# Side-chain replacements in a minibinder against human Hikeshi

Target, human protein Hikeshi: MFGCLVAGRLVQTAAQQVAEDKFVFDLPDYESINHVVVFMLGTIPFPEGMGGSVYFSYPDSNGMPVWQLLGFVTNGKPSAIFKISGLKSGEGSQHPFGAMNIVRTPSVAQIGISVELLDSMAQQTPVGNAAVSSVDSFTQFTQKMLDNFYNFASSFAVSQAQMTPSPSEMFIPANVVLKWYENFQRRLAQNPLFW

Starting design, a 119-residue helical minibinder: TPYVRAMMLRWRAILYRKRGDLEKAIEKLEEALRLNPKDPYAYLNLGKIYRRKGELEKAKEAFERAIEINPDSPLAWYRLARLYEREGDTEEALKELEEAYELAPENEEIKKELERLEK

Here is the predicted structure of the unmutated complex.
């Protein structure tokens, strides 16, 4: 399975499966999104010889979807960051989603993932500047994502007096999240590629 | 775990089908269906394989089973329509293709095939 993360938003882990080999995430309010992270949930690898082509779709002025190939995820590179801020007026790419039963909302963009043979993926050309390989851009995106994760997680913090005795519920002390955040932030500053 | 294993088996079957090893693909799909009997994508794959093998009655049954599980999928209706067209049953092909068109009216391939058959 796949995950989709946008800075300032909850992680999406429940892709809409639109075909045996095709998955979609909705991106509401897409005009405010500059970067998207697509990643594999670590327990379900691609079959040997296969990988995922990642597409971005947005509605044009007529409400028709325009699909653009962002890049790839594979077992060897199970996560990727894609810049989409410059793609909201770009030309469409050839894409495999035309025959899919996809729920479309005129104001919502989508991330599409197509599971394909690696040999077939090697013949595809992503749109220019979609993949983020710059250390500066990745570091900035990661910092914003970590800030958002910390703010989100700390909103669930409870005092010791508010904890329930239920053995089926687990709680995370807020200072553990803060310590994790500070440690990860320090590691990024020292080595932006340590991840 | 049985659901995850069924998904892994279906993905292996897709690989075998794309490589042309249709018998291994069927074996994996049947194993996946034993773990998840209501997987419409497994039946879609079986239908594609049986059509390639020329086993048209089995292909029809597989596509119909996929429709029974998920009647809102234009892919299953479209595949069934193409199967009826191959058999020369244009009237039934049009019926199934119209169902696919109602579900995905923006699909260029479905629209093109519907126009071709209605000429």
């Amino acid at each position: 399975m796949f995950g989709c993360l946008v800075a300032g938003r909850l992680v999406q882990t429940a892709a809409q499966q639109v075909a045996e080999d095709k998955f979609v995430f909705d991106l509401p309010d897409y005009e405010s999104i500059n970067h998207v992270v697509v990643f594999m949930l670590g327990t379900i690898p691609f079959p040997e010889g296969m990988g995922g082509s990642v597409y971005f779709s947005y509605p044009d002025s007529n409400g028709m979807p325009v699909w653009q190939l962002l890049g790839f995820v594979t077992n060897g590179k199970p996560s990727a960051i894609f810049k989409i801020s410059g793609l909201k007026s770009g030309e469409g790419s050839q894409h495999p989603f035309g025959a899919m039963n996809i729920v479309r909302t005129p104001s919502v963009a989508q991330i599409g993932i197509s599971v394909e043979l690696l040999d077939s993926m090697a013949q595809q050309t992503p749109v220019g500047n979609a993949a983020v390989s710059s250390v500066d851009s990745f570091t900035q995106f990661t910092q914003k994502m970590l800030d958002n994760f910390y703010n989100f997680a700390s909103s669930f913090a409870v005092s010791q007096a508010q904890m329930t005795p239920s053995p089926s519920e687990m709680f995370i002390p807020a200072n553990v999240v803060l310590k994790w955040y500070e440690n990860f932030q320090r590691r990024l500053a020292q080595n932006p590629l340590f991840w | 775990t049985p659901y995850v294993r069924a998904m892994m088996l279906r993905w292996r079957a897709i690989l075998y089908r794309k490589r042309g090893d249709l018998e291994k693909a069927i074996e994996k799909l049947e194993e996946a269906l034993r773990l998840n009997p209501k997987d419409p994508y497994a039946y879609l794959n079986l239908g594609k394989i049986y059509r390639r093998k020329g086993e048209l009655e089995k292909a029809k049954e597989a596509f119909e089973r996929a429709i029974e599980i998920n009647p809102d999928s234009p892919l299953a209706w479209y595949r069934l329509a193409r199967l009826y067209e191959r058999e020369g049953d244009t009237e039934e092909a049009l019926k199934e293709l119209e169902e696919a068109y109602e579900l995905a009216p923006e699909n260029e391939e479905i629209k093109k095939e519907l126009e071709r058959l209605e000429k």

The site on Hikeshi included a nonpolar patch around Phe23, Ile44, Pro47 and Val115, a strand ending in a loop with acidic Glu20 and Asp21, and a loop spanning Gly98 to Asn101. All structures and binding effects were predicted by a model, and experiments might show otherwise. Every replacement was made in the binder, and each mutant was compared with the best design so far, termed the working design.

## Val4Met, Trp11Val, Tyr41Val, Lys48Asp and Glu106Asp

Computed binding remained equally poor after these replacements in helices 1 and 3 and a loop. Neither the starting design nor the mutant could be placed reliably on the target, so contacts offered no explanation. The starting design was retained.

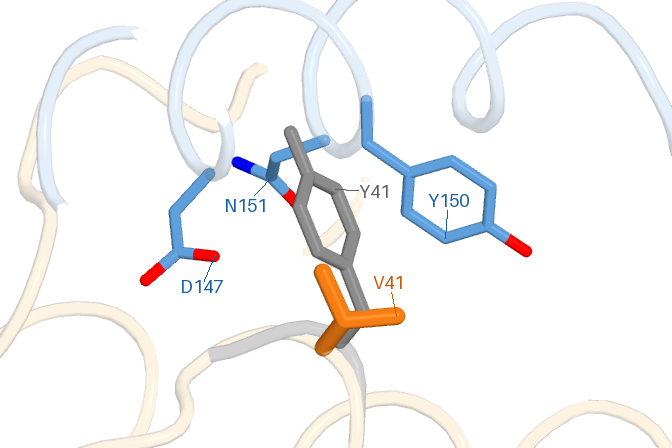
Tyr41Val near target Asp147, Tyr150 and Asn151, with the old binder overlaid on the new pose, the old side chain gray, the new one orange and target residues blue. These views use one predicted model apiece and draw its polar contacts as dashes; the text follows the consensus of the predictions, so the two can differ.

## Met7Ile, Arg12Leu, Ile14Lys, Leu15Arg and Lys18Asn

Redistributing charged and nonpolar side chains along helix 1 left computed binding just as weak. The binder's position stayed uncertain, and the mutant was dropped.

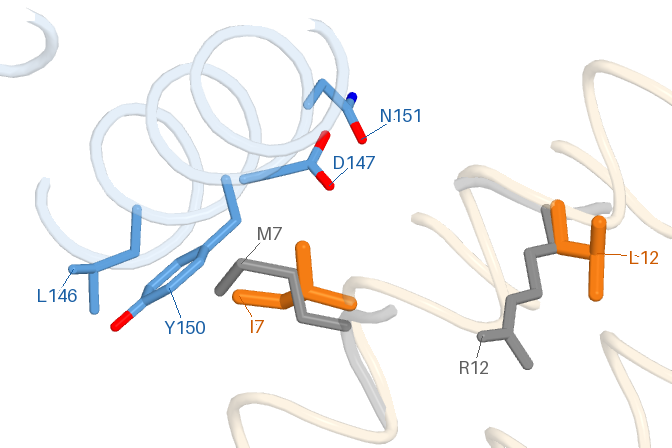
Met7Ile and Arg12Leu near target Leu146, Asp147, Tyr150 and Asn151, with the old binder overlaid on the new pose.

## Val4Ile, Met7Phe, Asn45Ser, Arg51Lys and Arg86Glu

Computed binding went up sharply, and this mutant became the working design. The binder now had a defined position. In helix 1, Ile4 rested against target Ile44, and Phe7 against target Met1, Phe23 and Ile44, matching nonpolar side chains to a nonpolar surface. Binder Ser45 in helix 3 grazed target Glu20, while binder Lys51 and Glu86 made no lasting contact. No single replacement could be credited.

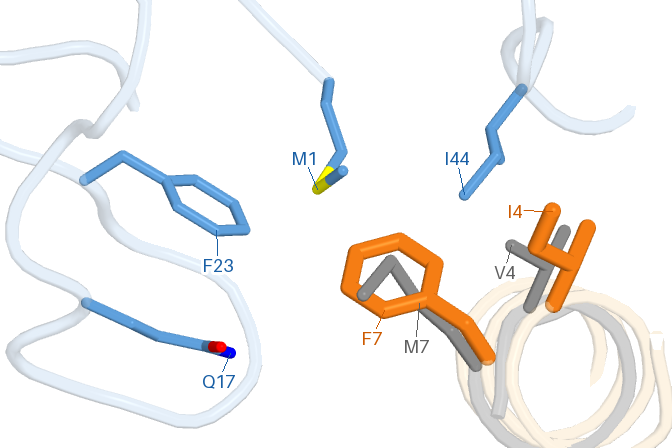
Met7Phe and Val4Ile with target Met1, Gln17, Phe23 and Ile44.

## Ile4His, Trp11Phe, Leu15Ile, Pro74His and Tyr78Val

With this set, computed binding went down steeply, and the mutant was rejected. Binder Trp11 had covered the nonpolar patch, with binder Ile4 on target Ile44 and binder Leu15 on target Pro47 and Met50. The helix 5 residues Pro74 and Tyr78 had lacked stable contacts. The mutant had no dependable placement. A smaller ring at 11 or added polarity at 4 may have spoiled the fit, but neither was tested alone.

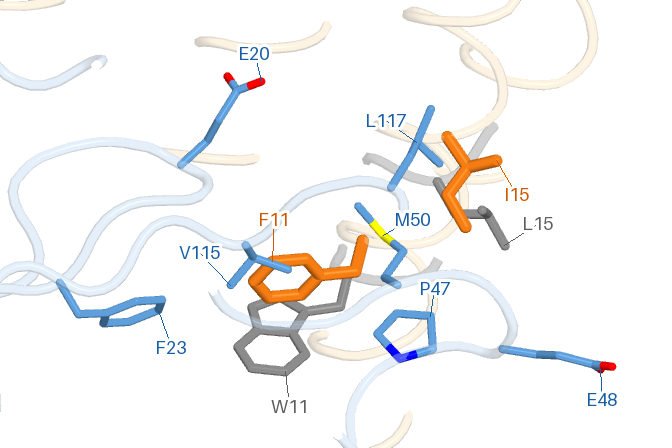
Trp11Phe and Leu15Ile with target Phe23, Pro47, Met50 and Val115.

## Arg10Asn, Ser45Tyr, Leu75Phe, Glu106Asp and Asn107Leu

Computed binding went far down, leaving the working design unchanged. Binder Leu75 had lain against target Ala19 and Met100, and binder Asn107 against target Ala99, while the other replaced residues had only brushed the target. The mutant's position became uncertain. Bulky rings at 45 and 75 might have crowded the interface, although the cause was not isolated.

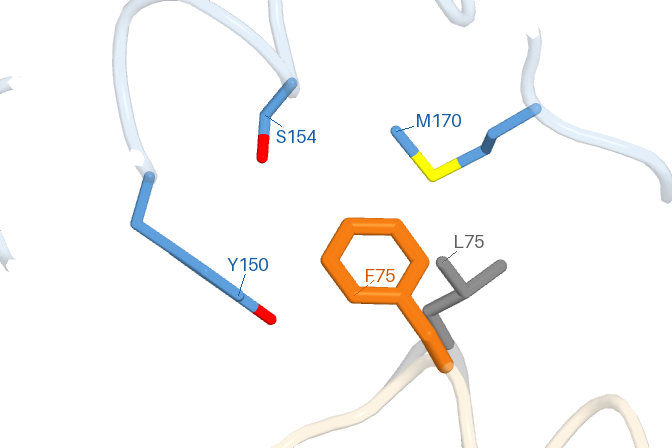
Leu75Phe near target Tyr150, Ser154 and Met170, with the old binder overlaid on the new pose.

## Ile4Val, Phe7Met, Arg10Met, Glu55Lys and Ser73Asp

Computed binding went up, and all five replacements were carried forward. Restored binder Val4 only skimmed target Thr43 and Ile44, and restored Met7 kept target Met1 and Ile44 but lost Phe23. Binder Met10 grazed target Glu20, as arginine had. In the binder's loops, Asp73 lightly met target Asn101, and Lys55 made no lasting contact.

Elsewhere, binder Trp11 reached target Met1, binder Tyr41 reached target Val18, and binder Asn107 hydrogen-bonded to the backbone of target Gly98. These gains may have outweighed the loss of salt bridges from binder Arg17 and Arg79 to target Asp21 and Glu20, respectively.

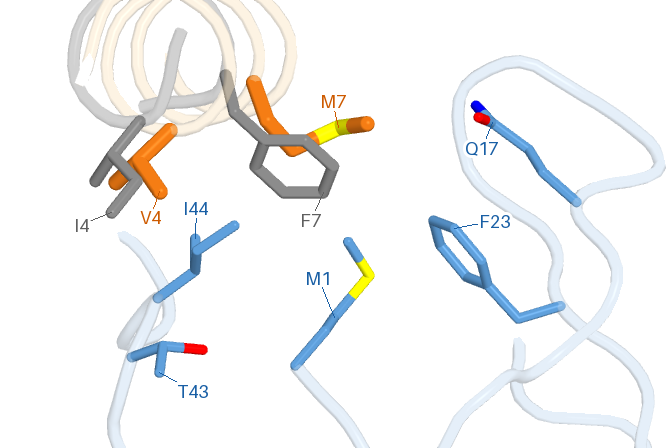
Phe7Met and Ile4Val with target Met1, Phe23, Thr43 and Ile44.

## Leu44Met and Ser45Asn

Computed binding probably went down for this helix 3 pair, which was not kept. Neither residue at 44 engaged the target, and Asn45 brushed target Glu20 as serine had. Among mixed shifts elsewhere, binder Trp11 lost target Pro45 and binder Leu75 lost target Ala19, but no clear cause emerged.

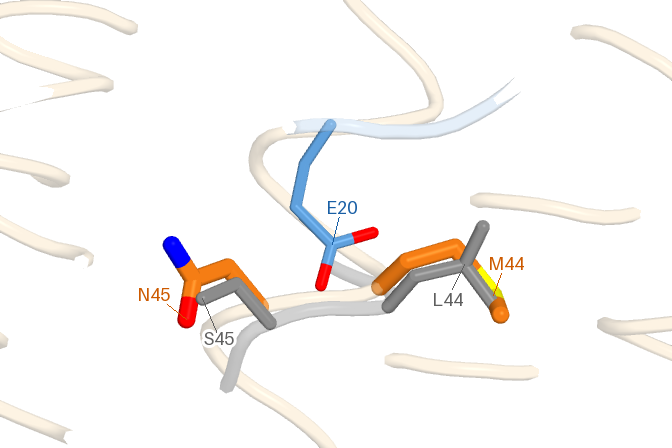
Ser45Asn and Leu44Met with target Glu20.

## Ser45Asn and Leu97Tyr

This pairing sent computed binding down and was discarded. Binder position 45 kept its faint contact with target Glu20, and position 97 in helix 6 stayed outside the interface. Binder Glu108 lost target Met64, and binder Glu109 lost its hydrogen bond to the backbone of target Ala99. Those losses may have mattered, although other contacts formed.

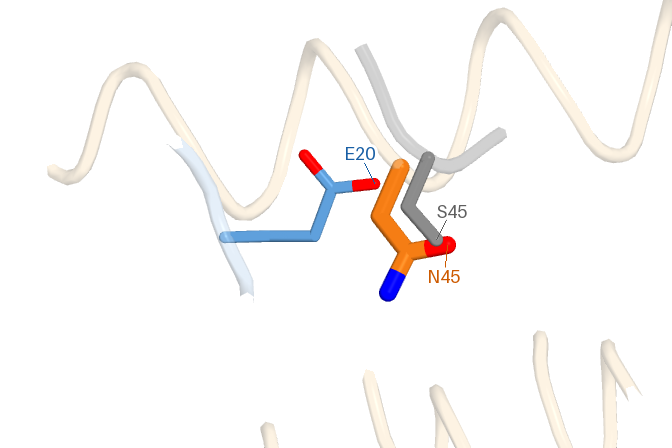
Ser45Asn with target Glu20.

## Trp11Ser and Leu75Tyr

Computed binding went down, and the working design stood. Binder Trp11 had spanned target Met1, Phe2, Phe23, Ile44 through Pro47, and Val115, whereas serine reached only Pro47. In helix 5, Tyr75 kept target Ala99 and exchanged target Ala19 for Met100. A small polar side chain cannot cover what an indole ring does, making Trp11Ser the likelier cause, though it was not isolated.

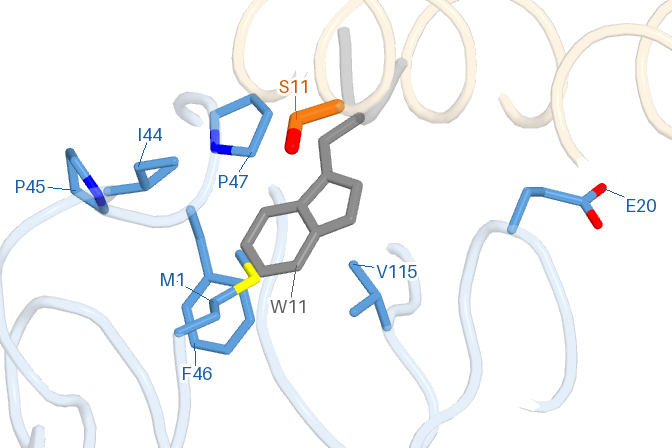
Trp11Ser with target Met1, Ile44, Pro45, Phe46, Pro47 and Val115.

## Lys53Leu

Lys53Leu left computed binding essentially level and was not adopted. Neither side chain at this helix 3 position made persistent contact with the target, which plausibly explained why removing the charge mattered little.

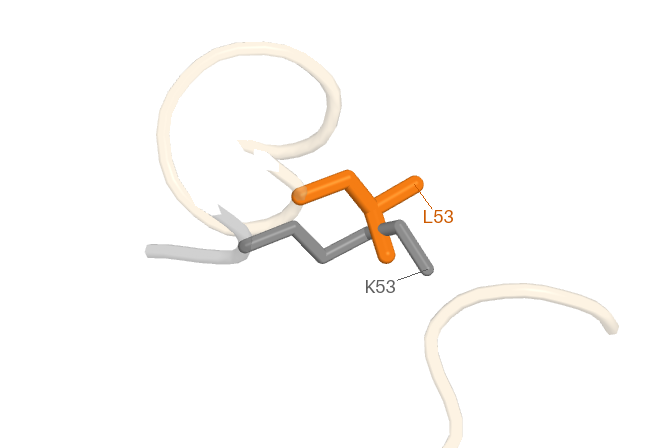
Lys53Leu, with no target residue near enough to be drawn.

## Ser45Asn, Glu87Met and Glu96Ala

Computed binding hardly moved, so the mutant was set aside. Binder Asn45 again grazed target Glu20, and positions 87 and 96, in helices 5 and 6, remained off the interface. Binder Arg79 regained its salt bridge to target Glu20 while binder Trp11 lost target Pro45, changes that may have offset each other.

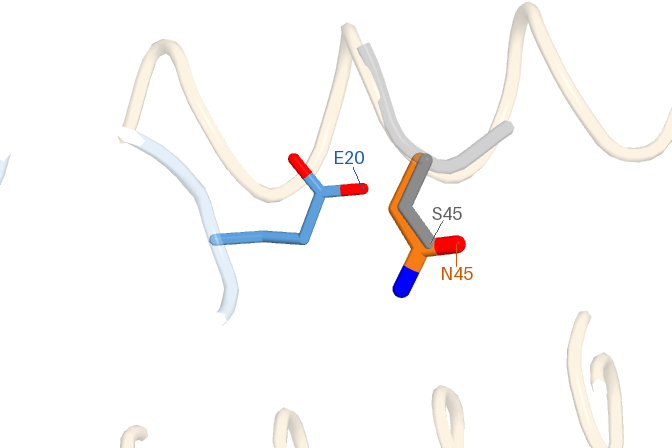
Ser45Asn with target Glu20.

## Tyr3Arg and Asp73Ser

With this pair computed binding went up, giving a new working design. Binder Tyr3 in helix 1 had lightly touched target Met1, as binder Asp73 had target Asn101, and neither new residue held a contact. The salt bridges from binder Arg17 to target Asp21 and from binder Arg79 to target Glu20 both returned. A more positive binder may have suited this acidic loop, though any such effect was indirect.

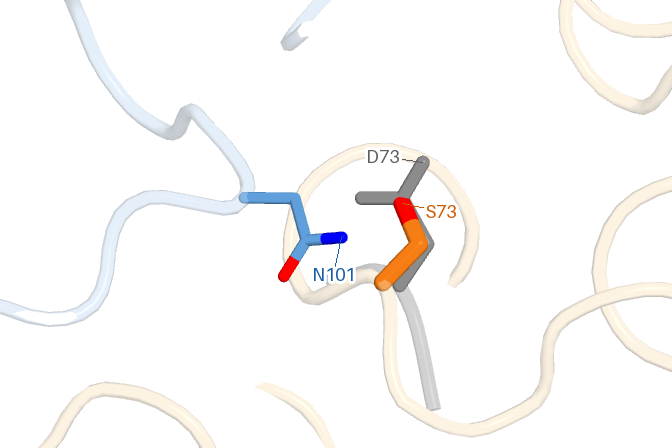
Asp73Ser with target Asn101.

## Glu108Leu

Glu108Leu made no appreciable difference to computed binding and was not retained. The helix 7 leucine kept target Met64 and added target Val103, as suits a nonpolar side chain. Rearrangements elsewhere may have cancelled any benefit: binder Tyr41 lost target Val18, and binder Tyr78 lost target Ala99.

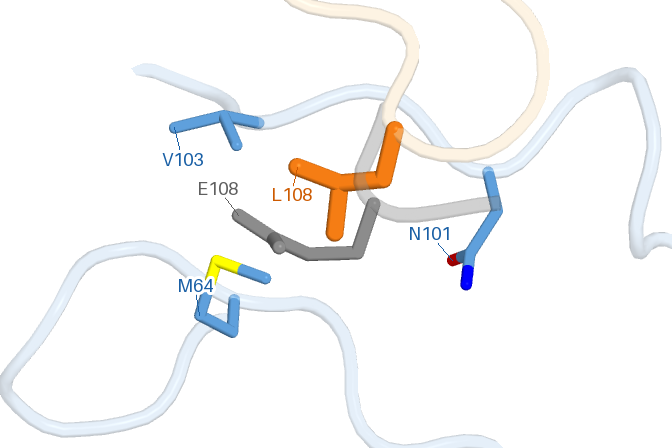
Glu108Leu with target Met64, Asn101 and Val103.

## Met7Gln and Tyr41Asn

Computed binding went down, and neither replacement was kept. Binder Gln7 preserved methionine's contacts with target Met1 and Ile44. In helix 3, Tyr41 had lain along target Gln17 through Glu20 and hydrogen-bonded to the Gln17 backbone. The shorter asparagine lost that bond along with target Val18 and Ala19. Binder Trp11 also lost target Met1, Ile44 and Val115, so reduced coverage of both strand and patch probably contributed.

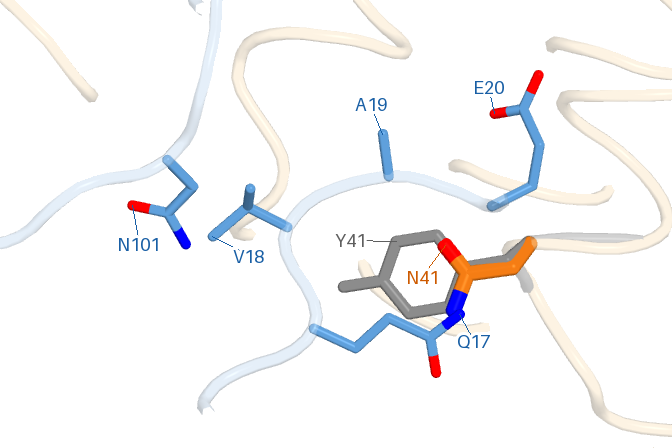
Tyr41Asn with target Gln17, Val18, Ala19 and Glu20.

## The final design and the target's preferences

The best design overall was the Tyr3Arg and Asp73Ser mutant: TPRVRAMMLMWRAILYRKRGDLEKAIEKLEEALRLNPKDPYAYLSLGKIYKRKGKLEKAKEAFERAIEINPDSPLAWYRLARLYEEEGDTEEALKELEEAYELAPENEEIKKELERLEK

It differed from the start by Tyr3Arg, Arg10Met, Asn45Ser, Arg51Lys, Glu55Lys and Arg86Glu. Its computed binding was far higher, with an interface predicted at moderate confidence. Of the changed residues, only Ser45 contacted the target, so direct contacts explained little of the gain.

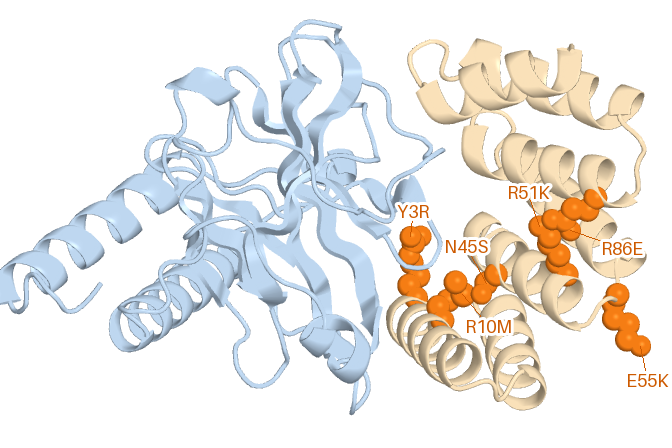
The final complex, with the target pale blue, the binder pale orange and side chains that differ from the start as orange spheres.

The predictions favored a large aromatic side chain, binder Trp11, on the target's nonpolar patch, flanked by nonpolar Val4, Met7, Ile14 and Leu15. They also favored binder Tyr41 along the target strand and binder Leu75 against target Ala19 and Met100. Basic binder residues Arg17, Lys48 and Arg79 paired with the acidic loop, beside a small Ser45, while polar binder Asn107 and Glu109 hydrogen-bonded to the backbone of target Gly98 and Ala99. Although the evidence came from combined replacements, the predictions argued against shrinking binder residues 11 or 41 or placing an aromatic ring at 75, and no mutant that enlarged Ser45 improved on the working design.